Student: The target is a bacterial metal-sensitive transcriptional regulator, with this sequence: MFGEDLKKDLLTRLAKIEGQVRGIAKMIESDKYCIDIINQVSAVRGALDKVALKILKKHVNTCVVNAIKSDKSEEIIEELIKTIDRYLK

The starting minibinder is: SSEEAARDAEFGKELDGLIAAAEKLRKELETVKPEELDALRQKMLSVLSKLPKAEVRMAKESDTPEAKKMIAQAKQATDEVFDLLFAQRQKANQ

The predicted pose of the binder on its target:
Amino acid sequence: MFGEDLKKDLLTRLAKIEGQVRGIAKMIESDKYCIDIINQVSAVRGALDKVALKILKKHVNTCVVNAIKSDKSEEIIEELIKTIDRYLK
Amino acid sequence: SSEEAARDAEFGKELDGLIAAAEKLRKELETVKPEELDALRQKMLSVLSKLPKAEVRMAKESDTPEAKKMIAQAKQATDEVFDLLFAQRQKANQ
């Protein structure tokens, strides 16, 4: 699970992303230049990718900690490798 | 013991290899064309999966100051690989 600091960071980032999406809607309503709108869409996509990366990095660290404490470490690491493989597809 | 020293030395070579592979992959990711990113998938899987295995091995078998330093280097290198992968995937989607 997420710690309190990471959870707060992720939720803060998502709140900013919500505002960015609403801003894109306003740009469309105001007939803003299409390239400016596309650039903002790209910024939102990048912000979401950063959220996903932080979650994945936390998951990797959690799996390592669990594997160190477990007598089933090979199973835990094998499942982590499958998760990384799916991510890379 | 001489067995422990041999194990620690062998692990050190493994960690050197991981660090070098991660740095080479990072350079490849910096110049990869979007259509060629899939060709790097097995290298990415290999590099990104080796760090968690090495961390577990260090904790259970070879917890030395040198191994700790090398694990920190490997973590930084693979962290950069993850970051660059995200950046390249974002560009490929445009």

Tutor: Every structure and binding effect here is a prediction, as none of these binders has been made or tested.

Student: What does asparagine in place of the binder's Leu45 do?

Tutor: The candidate ranks lower than the starting design, which remains the incumbent. Leu45, on helix 2, lies against the target's Ile84, Asp85 and Leu88. Asparagine keeps only a hydrogen bond to Asp85, probably a poor trade for covering nonpolar side chains.

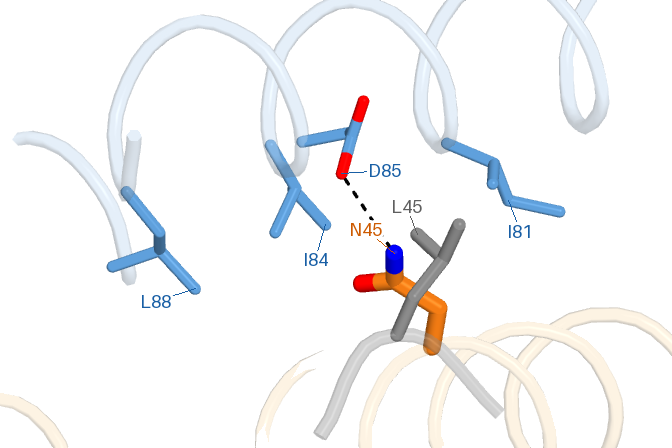
Asparagine (orange) replaces Leu45 (gray) beside the target's Ile81, Ile84, Asp85 and Leu88 (blue). Only one of the repeated predictions is pictured each time, with dashes for its possible hydrogen bonds; the discussion ignores those that don't recur across predictions.

Student: And threonine in place of Arg41, with aspartate in place of Arg89?

Tutor: They are predicted to be tolerated, without displacing the incumbent. The binder shifts: position 41 leaves its salt bridge with the target's Asp85 for Asp49, Lys50 and Leu53. On helix 3, position 89 trades a hydrogen bond to the target's Tyr87 backbone for salt bridges with Arg13 and Lys50.

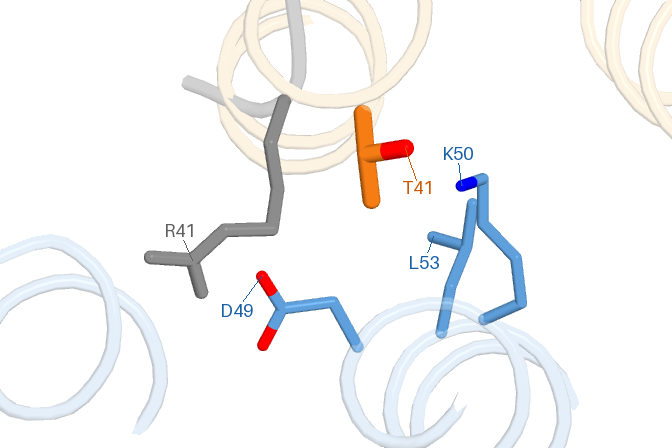
Threonine replaces Arg41 near the target's Asp49, Lys50 and Leu53, with the old binder overlaid on the new pose.

Student: Isoleucine in place of Ala59, and valine in place of Gln94?

Tutor: Computed binding goes down. Isoleucine meets the target's Ile68 just as alanine does, while the binder's last residue loses only a glancing contact. The contacts leave the drop unexplained.

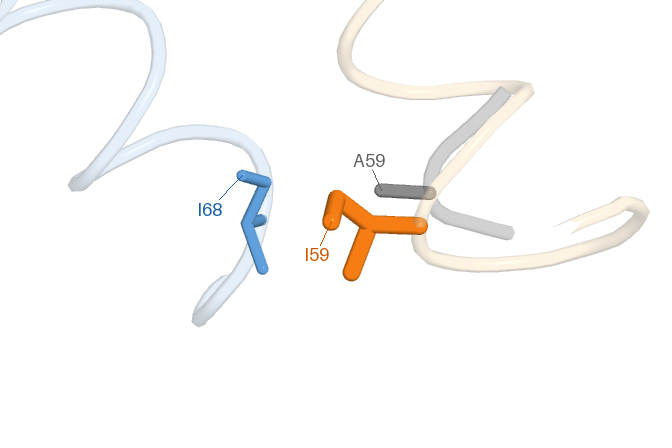
Isoleucine replaces Ala59 beside the target's Ile68.

Student: Leucine in place of Arg41?

Tutor: The predicted effect is negative. Arginine pairs with the target's Asp85, though it also sits near the like-charged Lys89. Leucine loses both interactions and only grazes Leu88.

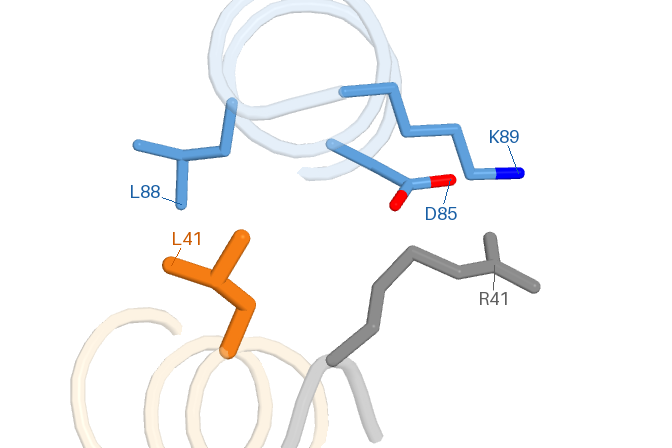
Leucine replaces Arg41 near the target's Asp85, Leu88 and Lys89.

Student: What about methionine in place of Glu55, plus phenylalanine in place of Leu85?

Tutor: The ranking barely moves, so the incumbent stays. Methionine rests on the target's Val64 as glutamate does, and the binder's position 85 switches from Tyr87 to Leu88. The extra nonpolar surface brings no evident gain.

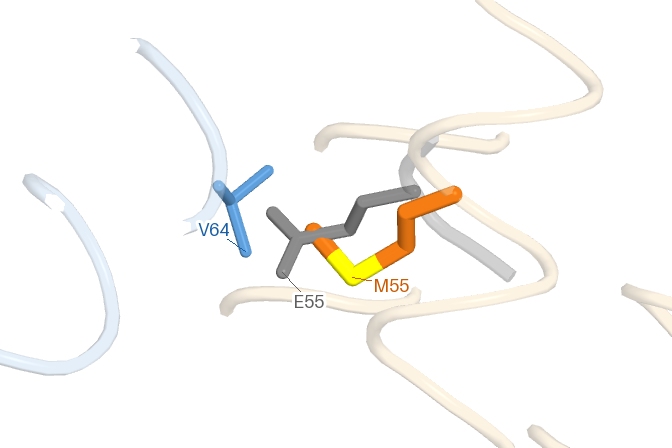
Methionine replaces Glu55 beside the target's Val64.

Student: Asparagine in place of Arg41?

Tutor: It is predicted to be tolerated, but is not kept. Like leucine, it gives up the target's Asp85 and just brushes Leu88, so the salt bridge appears dispensable. A polar residue may suit a largely uncovered position better than leucine.

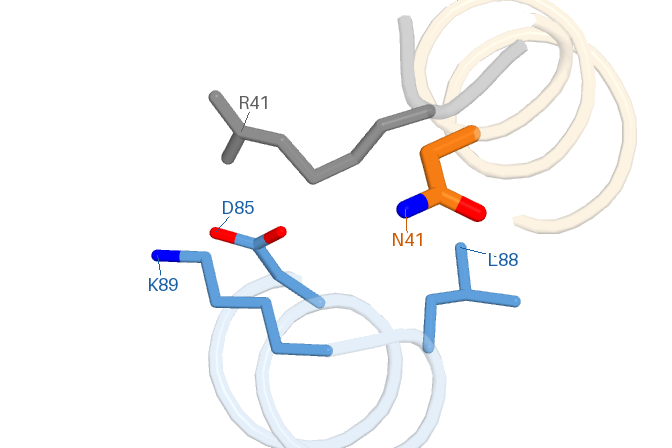
Asparagine replaces Arg41 near the target's Asp85, Leu88 and Lys89.

Student: Methionine in place of Lys60?

Tutor: Computed binding is about level, and the incumbent stands. Lysine leans on the target's Ile68 and hydrogen-bonds to the Ser70 backbone, while methionine hardly reaches either. A new salt bridge between the binder's Lys53 and the target's Glu78 may help compensate.

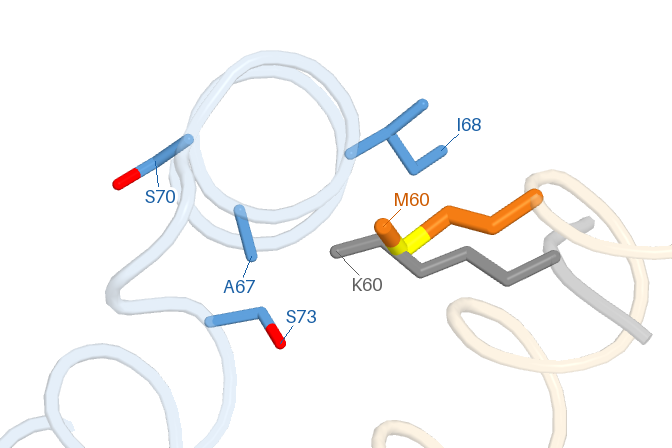
Methionine replaces Lys60 near the target's Ala67, Ile68, Ser70 and Ser73.

Student: Valine in place of Phe86, with glutamine in place of Arg89?

Tutor: This pair is expected to reduce affinity. Phenylalanine spans the target's Asp49, Leu53 and Tyr87, whereas valine reaches only Tyr87. Glutamine also drops arginine's backbone hydrogen bond, and either loss could matter.

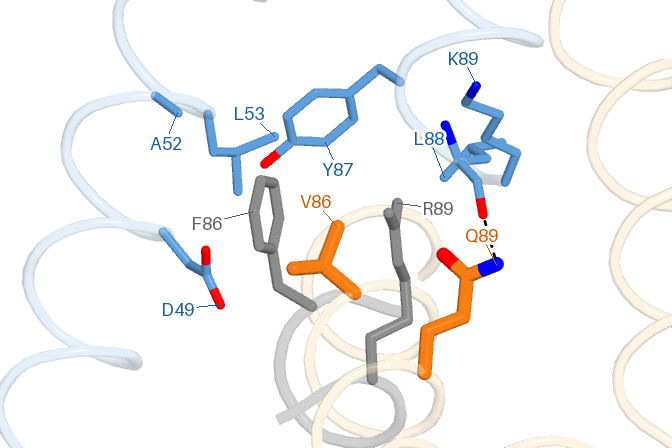
Valine replaces Phe86 and glutamine replaces Arg89 near the target's Asp49, Ala52, Leu53, Tyr87, Leu88 and Lys89.

Student: Alanine in place of Leu45, and methionine in place of Phe82?

Tutor: The candidate ranks lower. Alanine is too short to cover the target's Ile84 and Leu88, and methionine keeps Leu53 and Lys57 but loses Leu56. Both thin the nonpolar packing, which is the likely cost.

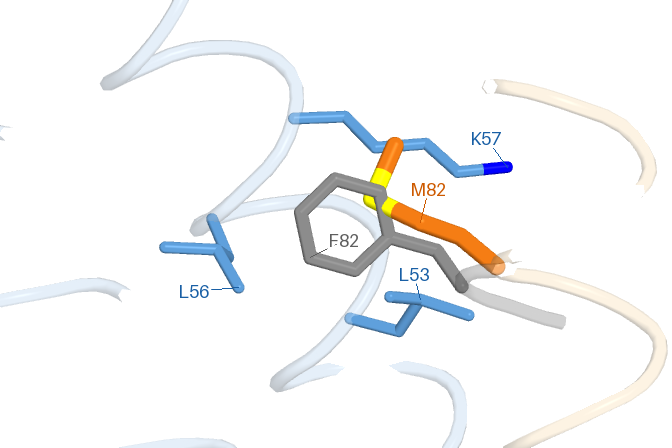
Methionine replaces Phe82 beside the target's Leu53, Leu56 and Lys57.

Student: Leucine in place of Arg89?

Tutor: The predicted effect is neutral, leaving the incumbent in place. Leucine settles against the target's Leu88, so arginine's hydrogen bond to the Tyr87 backbone seems replaceable.

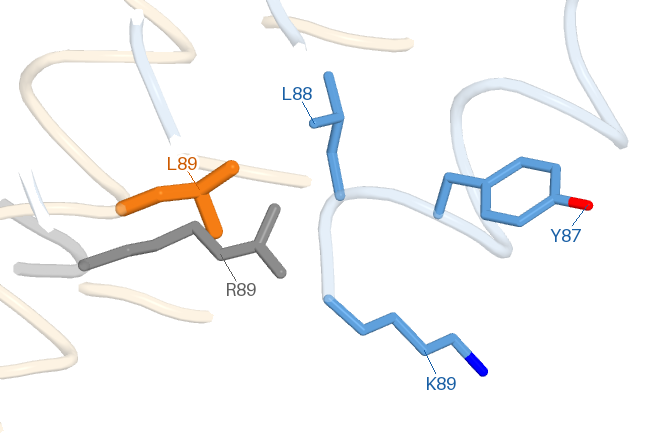
Leucine replaces Arg89 near the target's Tyr87, Leu88 and Lys89.

Student: Serine in place of Pro52?

Tutor: It is expected to enhance affinity, and this candidate becomes the incumbent. Proline touches the target's Leu80 and serine touches Ile77, while the binder's Leu45 and Leu48 now reach Ile81. Proline lacks the backbone NH that a helix uses for hydrogen bonding, so removing it may let helix 2 seat better.

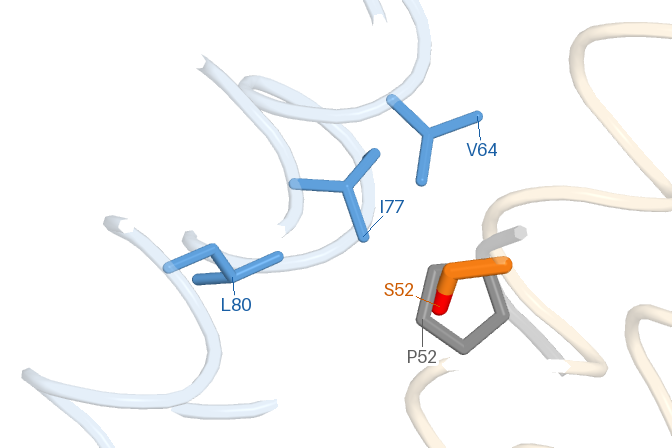
Serine replaces Pro52 near the target's Val64, Ile77 and Leu80.

Student: Glutamine in place of Ser49, with leucine in place of Val56?

Tutor: Computed binding goes down. Glutamine keeps serine's contact with the target's Ile81, and leucine adds Ser73 to valine's Ala67 and Ile68. Both are larger, so crowding is possible, but the contacts show no clear cause.

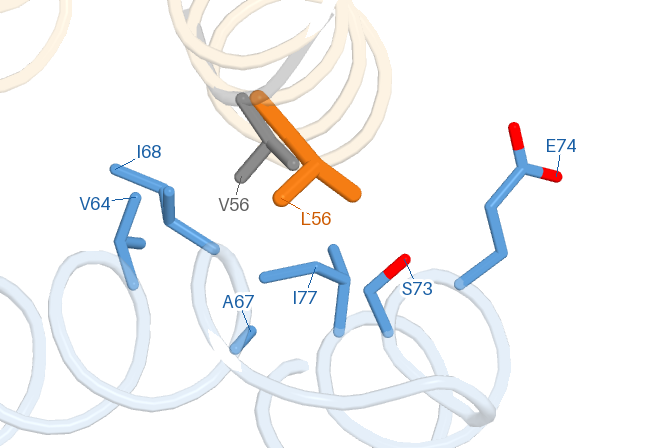
Leucine replaces Val56 near the target's Val64, Ala67, Ile68, Ser73, Glu74 and Ile77.

Student: Tyrosine in place of Arg41, with valine in place of Phe86?

Tutor: The pair is predicted to be advantageous, and both enter the incumbent. Instead of a salt bridge, tyrosine hydrogen-bonds to the side chain and backbone of the target's Asp85 and lies against Leu88, suiting a spot that is part polar and part nonpolar. Valine keeps only Leu53 of phenylalanine's partners. Tyrosine is the tempting explanation, but no candidate isolates it.

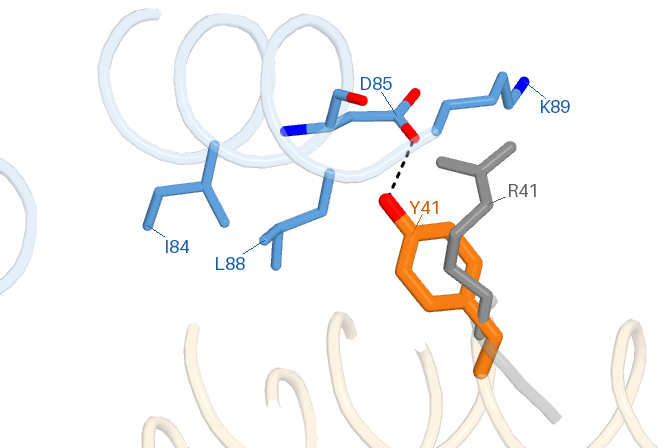
Tyrosine replaces Arg41 beside the target's Ile84, Asp85, Leu88 and Lys89.

Student: Leucine in place of Val86, and valine in place of Arg89?

Tutor: That ranks lower. Leucine adds the target's Asp49 to Leu53, and valine meets Leu88 as arginine now does. Nonpolar bulk beside a charged aspartate may be unfavorable, as may valine's weak helix preference, but the contacts don't decide.

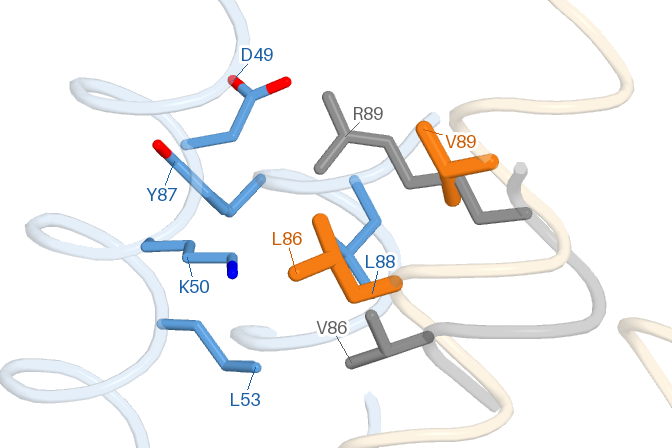
Leucine replaces Val86 and valine replaces Arg89 near the target's Asp49, Lys50, Leu53, Tyr87 and Leu88.

Student: Glutamate in place of Lys60, with histidine in place of Arg89?

Tutor: They are predicted to be severely damaging. The old side chains touch the target's Ile68, Ser70 and Leu88, but the candidate has no reliable bound arrangement to compare. Glutamate cannot donate lysine's hydrogen bond, yet methionine's loss of it is tolerated, so charge reversal or the histidine may be responsible.

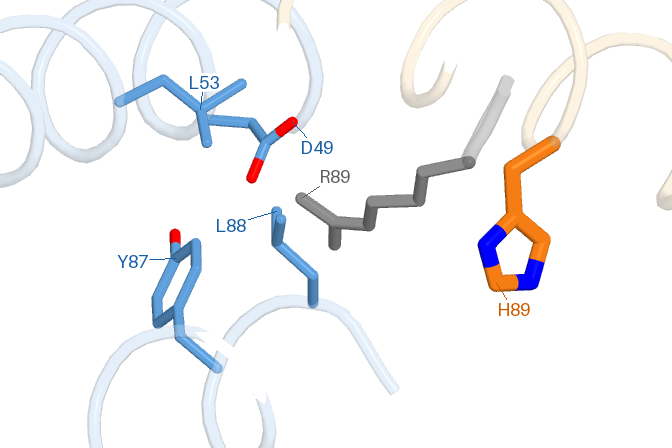
Histidine replaces Arg89 near the target's Asp49, Leu53, Tyr87 and Leu88, with the candidate overlaid on the incumbent's pose.

Student: Methionine in place of Lys53, and glutamine in place of Glu55?

Tutor: The predicted effect is positive, making this the incumbent. Methionine gives up a salt bridge with the target's Glu74 but still lies along Glu74 and Ile77, and glutamine stays on Val64. Uncharged side chains may suit those nonpolar neighbors. The binder's Lys60 and Asp79 also gain hydrogen bonds to the target's Ser73 and Asn61, respectively.

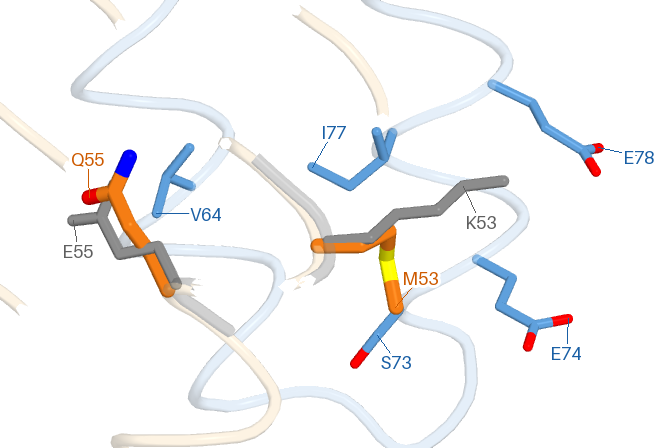
Methionine replaces Lys53 and glutamine replaces Glu55 near the target's Val64, Ser73, Glu74, Ile77 and Glu78.

Student: Valine in place of Glu66, with leucine in place of Phe82?

Tutor: The rank is much the same, and neither is kept. The binder's position 66 has no lasting target contact either way. Leucine covers the target's Leu56, Lys57 and Val60 as phenylalanine does, suggesting that a ring is optional.

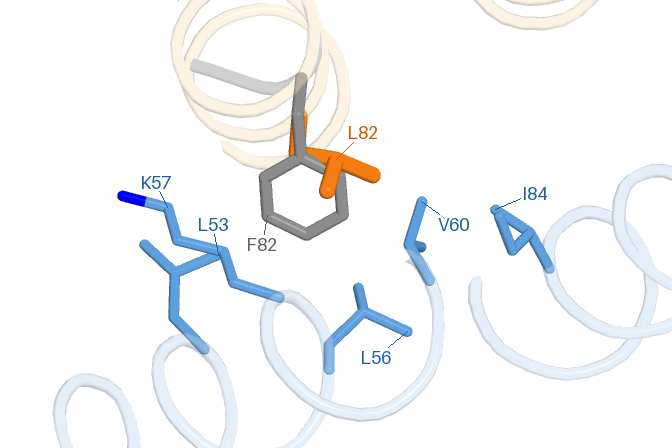
Leucine replaces Phe82 near the target's Leu53, Leu56, Lys57, Val60 and Ile84.

Student: Valine in place of Leu48, and tyrosine in place of Phe82?

Tutor: Computed binding goes down sharply. Valine still touches the target's Ile81, and tyrosine keeps phenylalanine's partners while hydrogen-bonding to the Leu53 backbone. The binder's hydrogen bonds to Ser73 and Asn61 disappear. A hydroxyl may fit poorly in this nonpolar patch, or the shorter valine may loosen packing.

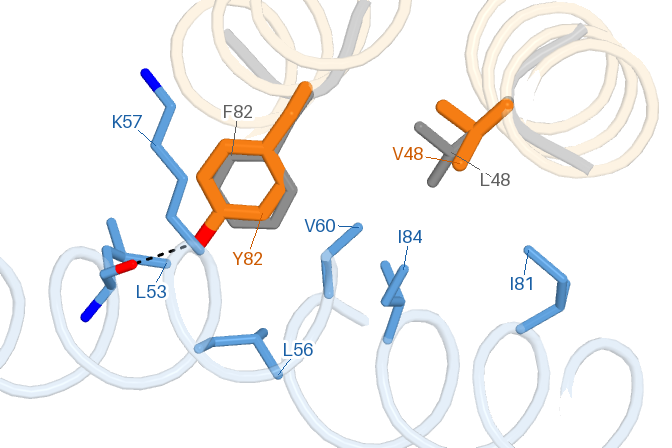
Tyrosine replaces Phe82 and valine replaces Leu48 near the target's Leu53, Leu56, Lys57, Val60, Ile81 and Ile84.

Student: Which design is best overall?

Tutor: The incumbent carrying Tyr41, Ser52, Met53, Gln55 and Val86 ranks far higher than the start, with a confidently predicted interface: SSEEAARDAEFGKELDGLIAAAEKLRKELETVKPEELDALYQKMLSVLSKLSMAQVRMAKESDTPEAKKMIAQAKQATDEVFDLLVAQRQKANQ

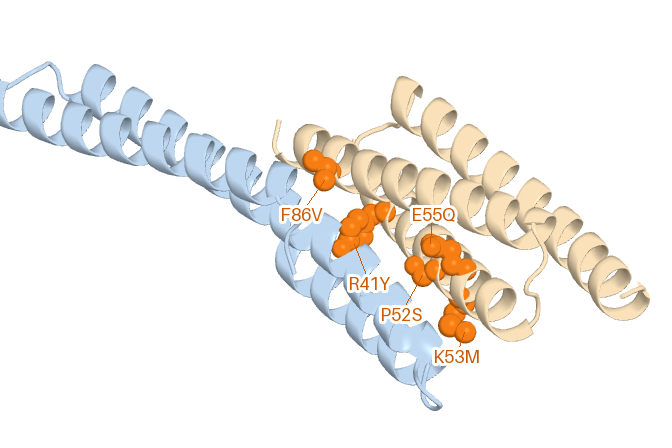
The final complex shows the target in pale blue, the binder in pale orange and the changed side chains as orange spheres.

Student: What does this target want from a binder?

Tutor: The predictions favor mostly nonpolar packing from two helices, edged with hydrogen bonds. On helix 2, that means leucines at 45 and 48 against the target's Ile81, serine rather than proline at 52, and compact Val56 and Ala59 against Ile68. Tyr41 by the target's Asp85, Met53 by Ile77 and Gln55 by Val64 are favored too, though each arrives in a pair.

On helix 3, position 82 suits phenylalanine or leucine against the target's Leu56 and Val60, flanked by the binder's Asp79 and Asp83 at the target's Asn61 and Lys57.

The predictions argue against asparagine at 45 and leucine at 41. From paired replacements, they also suggest caution with shrinking 45 or 48, enlarging 49, 56 or 59, placing tyrosine at 82, and above all combining that tyrosine with Val48, or Glu60 with His89.